Interviewer: The starting design is a nanobody against the stage 0 sporulation protein A homolog from Peptococcaceae.

Target: MARIAIVEDFPAIRELYKYALEPMQAVIQDYPTGSEAIKQLPDFGPDLLILDHRLPDMTGNAIIEHLPQIQSIPIIVISGYLDPEILPRYESLGVSKILAKPIDLALLLEQVSQLLNSAAPS

Starting design: QVQLVESGGGLVQAGGSLRLSCAASGSTSIIFAVGWYRQAPGKERELVAAIFLGVNYTYYADSVKGRFTISRDNAKNTVYLQMNSLKPEDTAVYYCAAYLTGTDDDYWGQGTQVTVSS

Backbone model:
Amino acid sequence: MARIAIVEDFPAIRELYKYALEPMQAVIQDYPTGSEAIKQLPDFGPDLLILDHRLPDMTGNAIIEHLPQIQSIPIIVISGYLDPEILPRYESLGVSKILAKPIDLALLLEQVSQLLNSAAPS
Amino acid sequence: QVQLVESGGGLVQAGGSLRLSCAASGSTSIIFAVGWYRQAPGKERELVAAIFLGVNYTYYADSVKGRFTISRDNAKNTVYLQMNSLKPEDTAVYYCAAYLTGTDDDYWGQGTQVTVSS
């Protein structure tokens, strides 16, 4: 059973993502801030991370920088603003995909499913 | 540049009904989602209901399912929360919030008080 972490400030959007990912039948944990995510992600042990770029206390890249071991799993970054300076930063951190807000829910499910299937057999 | 104004709060007896309105003005064409939140004294703000543009999905908290209905009137740029079978536990300040396309920004109204007497 896949373990998916969601870091997103806005509660309605967290519920929307959980609704979209319901067919995965995954264990989903969500976190409203970067600080909460940094504290709890190591114990949760996700197989995939969905990460909003702008959070109330930090940007999404800071979470990855504080937890470099998270680079070993697929990471999808979601941003309402795709600044050209952001893209190289996330690429250097090994992010698997960067998607624009608002997310097409079918696309989100497809990307999560593809990334988990690509990582699963070892 | 989105402004949200809540209205329709007040005092009501348990079992009664209220309809809250969240009227949006400004750059309303970029609103992607509208949520109703509530905060009771001494408690954390909680999401009660949400509606998403272009998505056939509405969200309701378990505590309000079957009693509350969120709806939207596109012509008036207004989102409503119909609250039926009200309970004293529903007493709170109710806020609407809008989430915008193409940004990470959200916008909040100033809130409207709902008080349910037993």

Numbering runs sequentially along each chain, without an antibody scheme. How does the nanobody sit?

Designer: Every structure and binding outcome here is a computed prediction, not a measurement. The binder's CDR2 covers a target helix: F52 meets A12 and L16, Y57 meets L16 and Y19, and Y59 meets E15. Binder V55 reaches target L105, CDR1's F32 lies against I13, L16 and P102, and framework Y37 and L47 cover P11. In CDR3, Y99 and D106 rest on target F10, while D104 forms a salt bridge with K101.

Interviewer: Taking that as the incumbent, rate Y59K/D105K as positive, negative or null for affinity.

Designer: Strongly negative, by prediction. Binder Y59 lies against target E15, and D105 grazes R54. The mutant cannot be placed reliably, so its contacts are unknown. Losing an aromatic ring and bringing lysine near an arginine are both plausible costs.

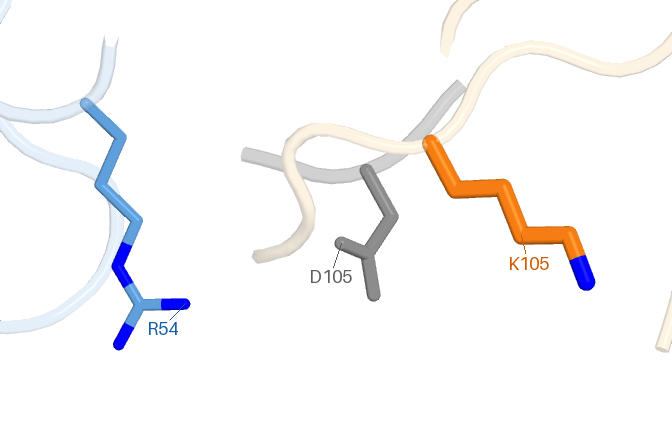
D105K near target R54, with the old side chain gray, the new one orange and target residues blue, as in all close-ups. In every panel, a dashed line is a polar contact in that particular model; the description keeps to bonds found in a majority of the models.

Interviewer: Is binding impaired by Y57M/Y99R?

Designer: Yes, predicted binding is badly impaired, and again no dependable arrangement emerges. The binder gives up the rings that cover target L16, Y19 and F10. Flexible methionine and charged arginine may be poor replacements on that largely nonpolar surface.

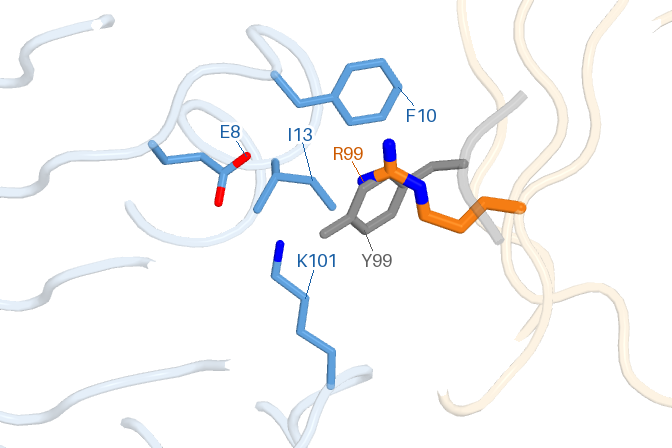
Y99R with target E8, F10, I13 and K101.

Interviewer: Judge F32W/Y57W: does binding drop?

Designer: No, it is predicted to climb. Binder W32 keeps target I13, L16 and P102 and adds K101, while W57 keeps L16 and Y19 and adds E15. The larger rings probably cover more surface, including the carbon stems of those charged side chains. Their separate contributions are unknown, and both carry forward in the new incumbent.

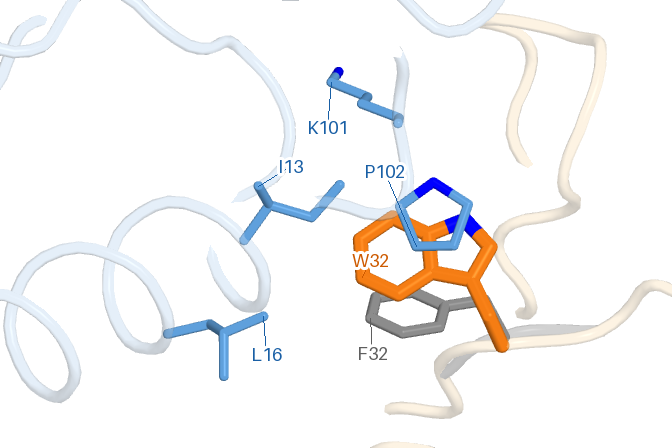
F32W with target I13, L16, K101 and P102.

Interviewer: Does G54N/W57F weaken or strengthen the grip?

Designer: It weakens the modelled grip. The binder's smaller F57 holds target L16 and Y19 but lets go of E15. N54 only brushes P102, where glycine had no lasting contact. That may be too little compensation, or the loop may need glycine's flexibility.

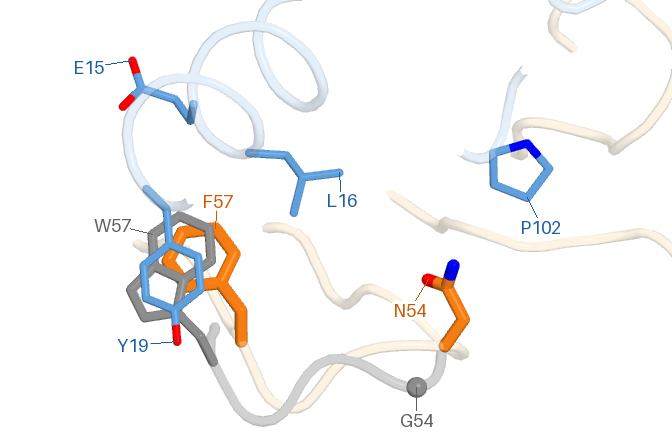
W57F and G54N with target E15, L16, Y19 and P102.

Interviewer: Relative to the incumbent, is N56D/W57F tighter or looser?

Designer: Looser, in the prediction. Binder position 56 skims target Y19 either way, so the added charge finds no evident partner. F57 again misses E15, and elsewhere binder W32 loses K101 and A97 loses F10. The thinner coverage could explain the decline, so W57 stays.

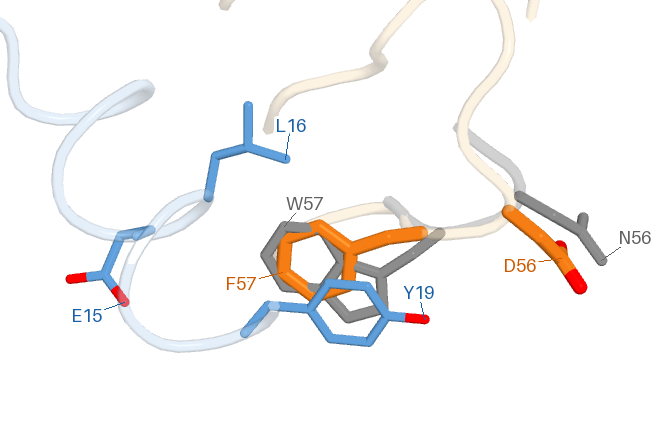
W57F and N56D with target E15, L16 and Y19.

Interviewer: How do you rate G102S/D104S for affinity?

Designer: Null, most likely. Binder position 102 still grazes target G80 and Y81. S104 gives up aspartate's salt bridge to K101 and its hydrogen bonds to S79 and the G80 and Y81 backbone. However, it also removes a negative charge near target D52, and binder D105 gains a salt bridge to R54. These effects may cancel, and the incumbent stands.

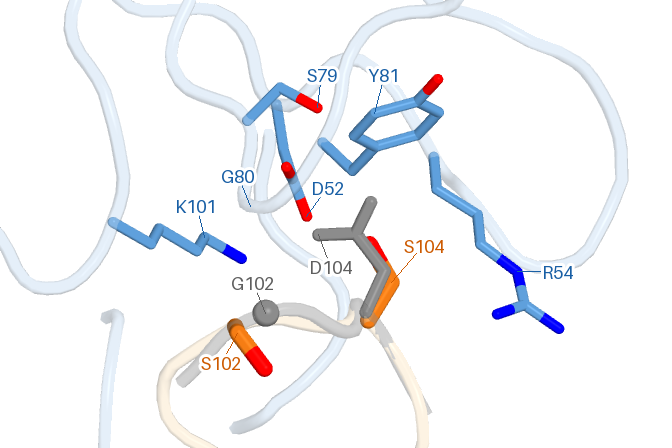
D104S and G102S with target D52, R54, S79, G80, Y81 and K101.

Interviewer: Does A50M/V55M impair binding?

Designer: Yes, severely, according to the prediction. Binder M50 presses more fully against target A12, but M55 keeps only L105 where valine also met L16. Binder W32 loses I13 and L16, and Y37 loses P11. The longer side chains may push the binder off the helix, a cost that a new salt bridge from D104 to target R54 apparently cannot repay.

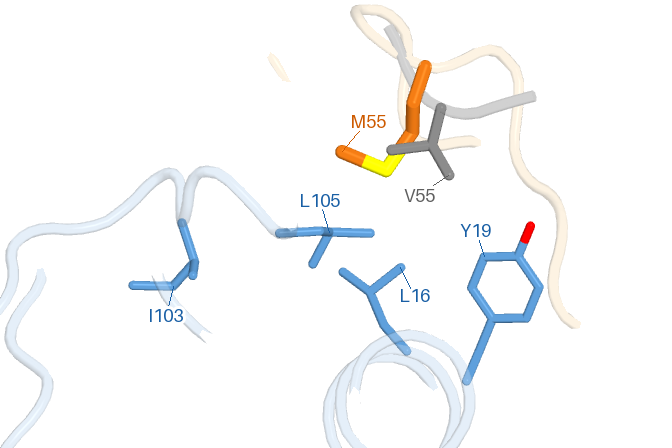
V55M with target L16, Y19, I103 and L105.

Interviewer: With W57F/D106K, does binding drop?

Designer: No, computed binding climbs. This time binder F57 retains target E15 along with L16 and Y19, while K106 leaves F10 and finds no regular partner. The binder seems to resettle: L47 gains F10, F52 gains I13 and Y59 gains P11, although W32 loses L16, Y37 loses P11 and A97 loses F10. Since W57F fared worse with other partners, D106K may be what helps, perhaps by removing an acid from beside a nonpolar ring, but it is never tested alone. This becomes the incumbent, with W32, F57 and K106.

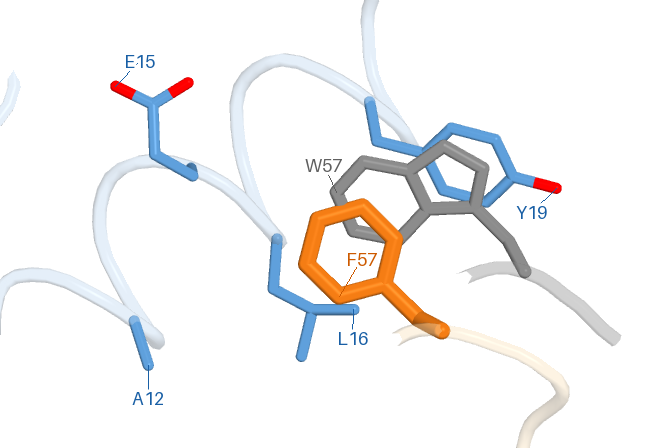
W57F with target A12, E15, L16 and Y19.

Interviewer: Is the grip weakened or strengthened by V55T/G102E?

Designer: Greatly weakened, as modelled. Binder T55 still meets target L105, and E102 only skims G80, Y81 and K101, so the contacts hardly explain it. A hydroxyl against leucine could be costly, as could a large charged side chain at a glycine position.

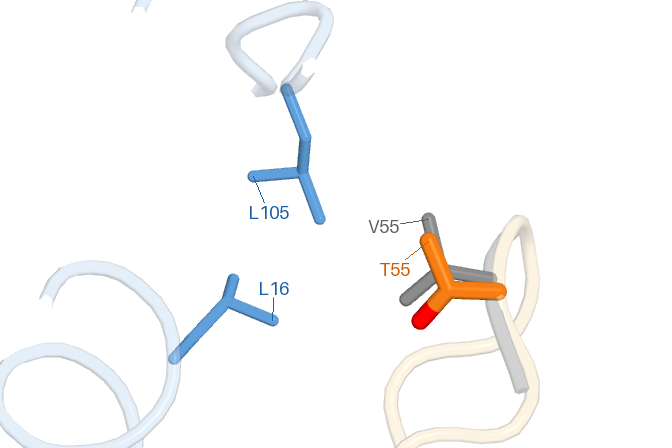
V55T with target L16 and L105.

Interviewer: Is Y59G/G102F a tighter or a looser binder than the incumbent?

Designer: Far looser, by prediction, with no trustworthy placement. Glycine removes the binder ring that spans target P11, A12 and E15, while phenylalanine adds bulk beside G80 and Y81. Either could unsettle the interface.

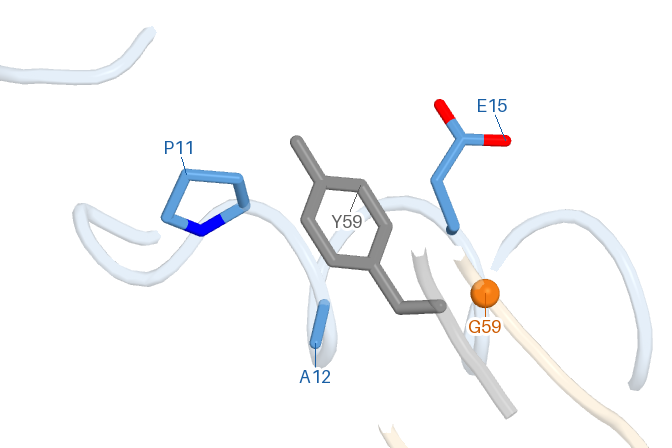
Y59G with target P11, A12 and E15.

Interviewer: Rate Y99G/G102N: positive, negative or null?

Designer: The prediction is strongly negative. Binder G99 retains just a trace of tyrosine's contact with target F10, and N102 adds nothing at G80 and Y81. Binder Y37 picks up F10 and P11, and W32 trades K101 for L16, but L47 loses F10 and F52 loses I13. Moving a glycine within CDR3 may reshape the loop and shift the whole fit.

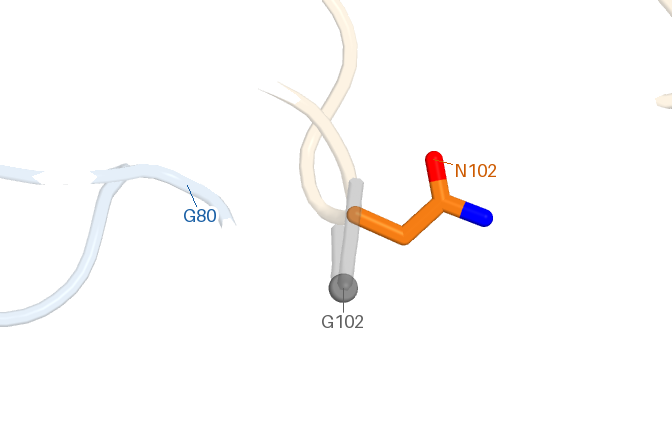
G102N with target G80.

Interviewer: Is binding impaired by Y59D/Y99I?

Designer: Yes, the predicted impairment is large. Binder D59 keeps target A12 and E15 but loses P11, and its negative charge now sits beside that of E15. I99 still meets F10, as K106 now does too. Repulsion and reduced helix coverage are the likelier causes.

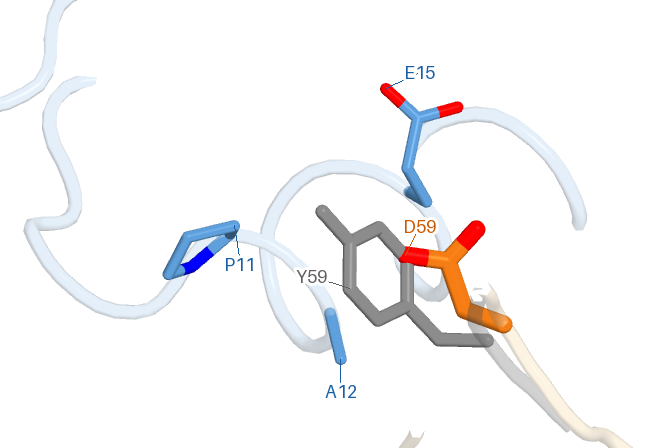
Y59D with target P11, A12 and E15.

Interviewer: Judge A33L/Y99N: does binding drop?

Designer: No, it is expected to hold roughly steady. Binder N99 leaves target F10, but L33 reaches that ring where alanine did not, and Y37 joins it. Binder D104 also no longer lies near the acidic target D52. This suggests that F10 can be covered from another position. With no clear gain, the incumbent remains.

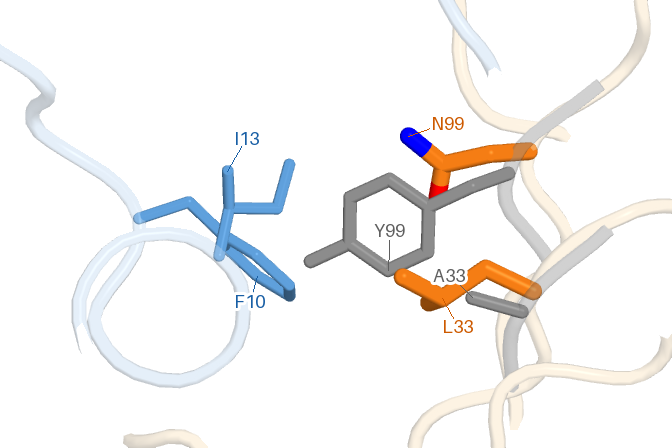
A33L and Y99N with target F10 and I13.

Interviewer: Does Y59K/Y99A strengthen the grip or weaken it?

Designer: It weakens it, in the model. Binder K59 forms a salt bridge with target E15 but gives up P11 and A12, and A99 merely brushes F10 and I13. Binder Y37 and A50 take up contacts around P11 and A12, yet L47 loses F10, F52 loses I13 and F57 loses E15. A matched charge apparently cannot make up for the missing rings.

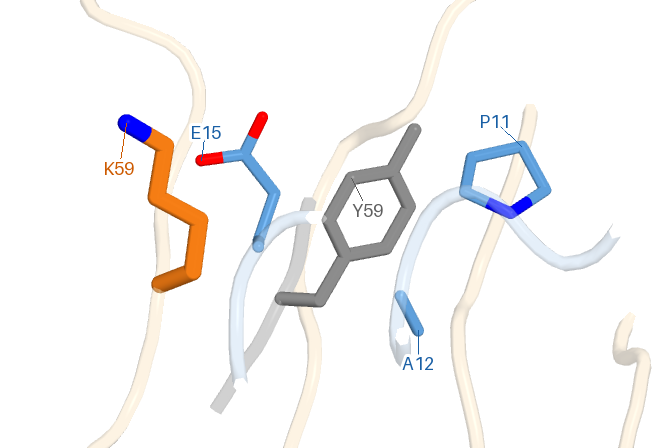
Y59K with target P11, A12 and E15.

Interviewer: Against the incumbent, is A50R/V55W tighter or looser?

Designer: Predicted to be much looser, and no reliable complex results. Binder A50 sits lightly against target F10 and A12, and V55 against L105. Both replacements are far bigger, and arginine brings charge to a nonpolar patch, so crowding is a reasonable guess.

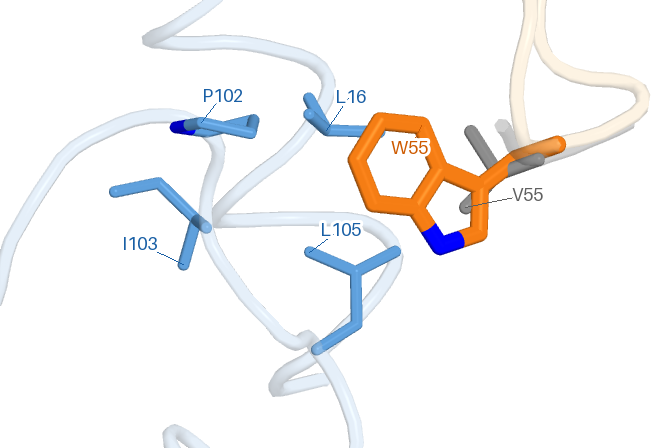
V55W laid onto the earlier design's pose, with target L16, P102, I103 and L105.

Interviewer: What is your affinity rating for Y59V/Y99F?

Designer: Very negative, most likely. Binder F99 keeps target F10 and adds I13, while V59 holds A12 and E15 but falls short of P11. The shorter reach at 59 is the visible loss, although removing the hydroxyl at 99 could also matter.

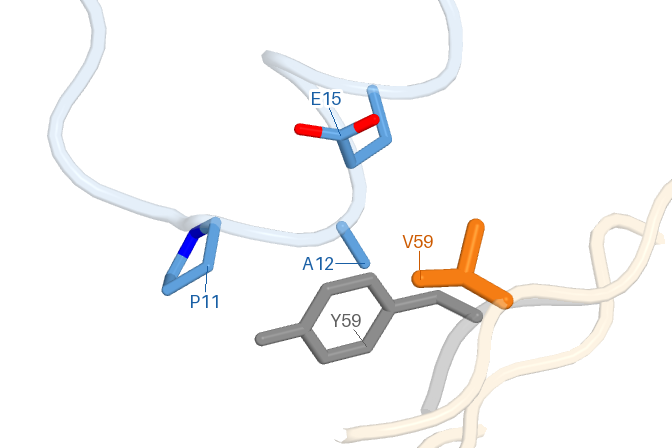
Y59V with target P11, A12 and E15.

Interviewer: Does Y59T/G102F impair binding?

Designer: Yes, heavily, by prediction. Binder T59 also keeps target A12 and E15 while missing P11, and F102, for all its size, only grazes G80 and Y81. Binder D104 gains a salt bridge to K101, but L47 loses F10. Again, a small side chain seems unable to replace Y59, though F102 may share the blame.

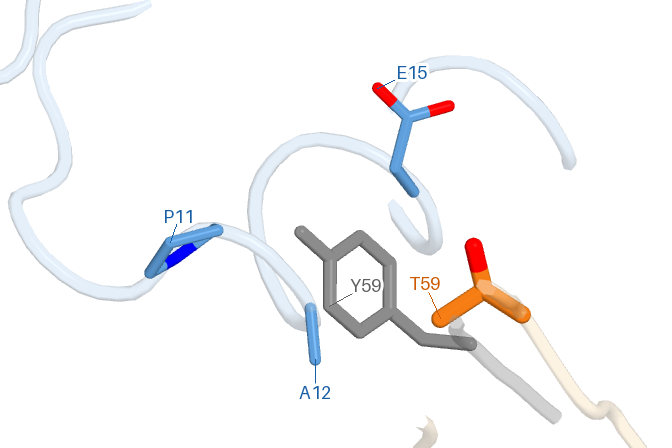
Y59T with target P11, A12 and E15.

Interviewer: Which design comes out best overall?

Designer: The one carrying F32W/Y57F/D106K relative to the start. It is predicted to bind far better than the starting design, with a confidently modelled interface.

Final design: QVQLVESGGGLVQAGGSLRLSCAASGSTSIIWAVGWYRQAPGKERELVAAIFLGVNFTYYADSVKGRFTISRDNAKNTVYLQMNSLKPEDTAVYYCAAYLTGTDDKYWGQGTQVTVSS

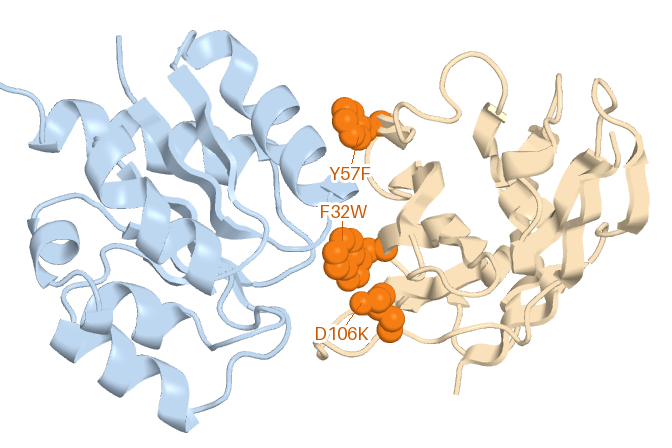
The whole final complex, with the target pale blue, the binder pale orange and side chains that differ from the start as orange spheres.

Interviewer: What does this target want from a binder?

Designer: The predictions favor broad aromatic coverage of the target's helix from P11 to Y19 and the loops beside it. On the binder, that means tryptophan at 32 against I13, K101 and P102; phenylalanine at 52 across F10, A12, I13 and L16; phenylalanine or tryptophan at 57 over E15, L16 and Y19; and tyrosine at 59 spanning P11, A12 and E15. Target F10 appears to need nonpolar cover, supplied by binder L47, F52 and Y99, with L33 a possible stand-in for Y99. The best design also has lysine at 106, clear of F10.

At the polar edge, binder D104 pairs with target R54, and both T103 and D104 hydrogen-bond to the G80 backbone, though D104 looks replaceable.

Because the substitutions come in pairs, the cautions are inferences. The predictions favor keeping binder A50 small, V55 compact and nonpolar against target L105, and position 102 as glycine or perhaps serine. They disfavor an acid beside target E15 and every replacement tried for binder Y59, even one that gains a salt bridge.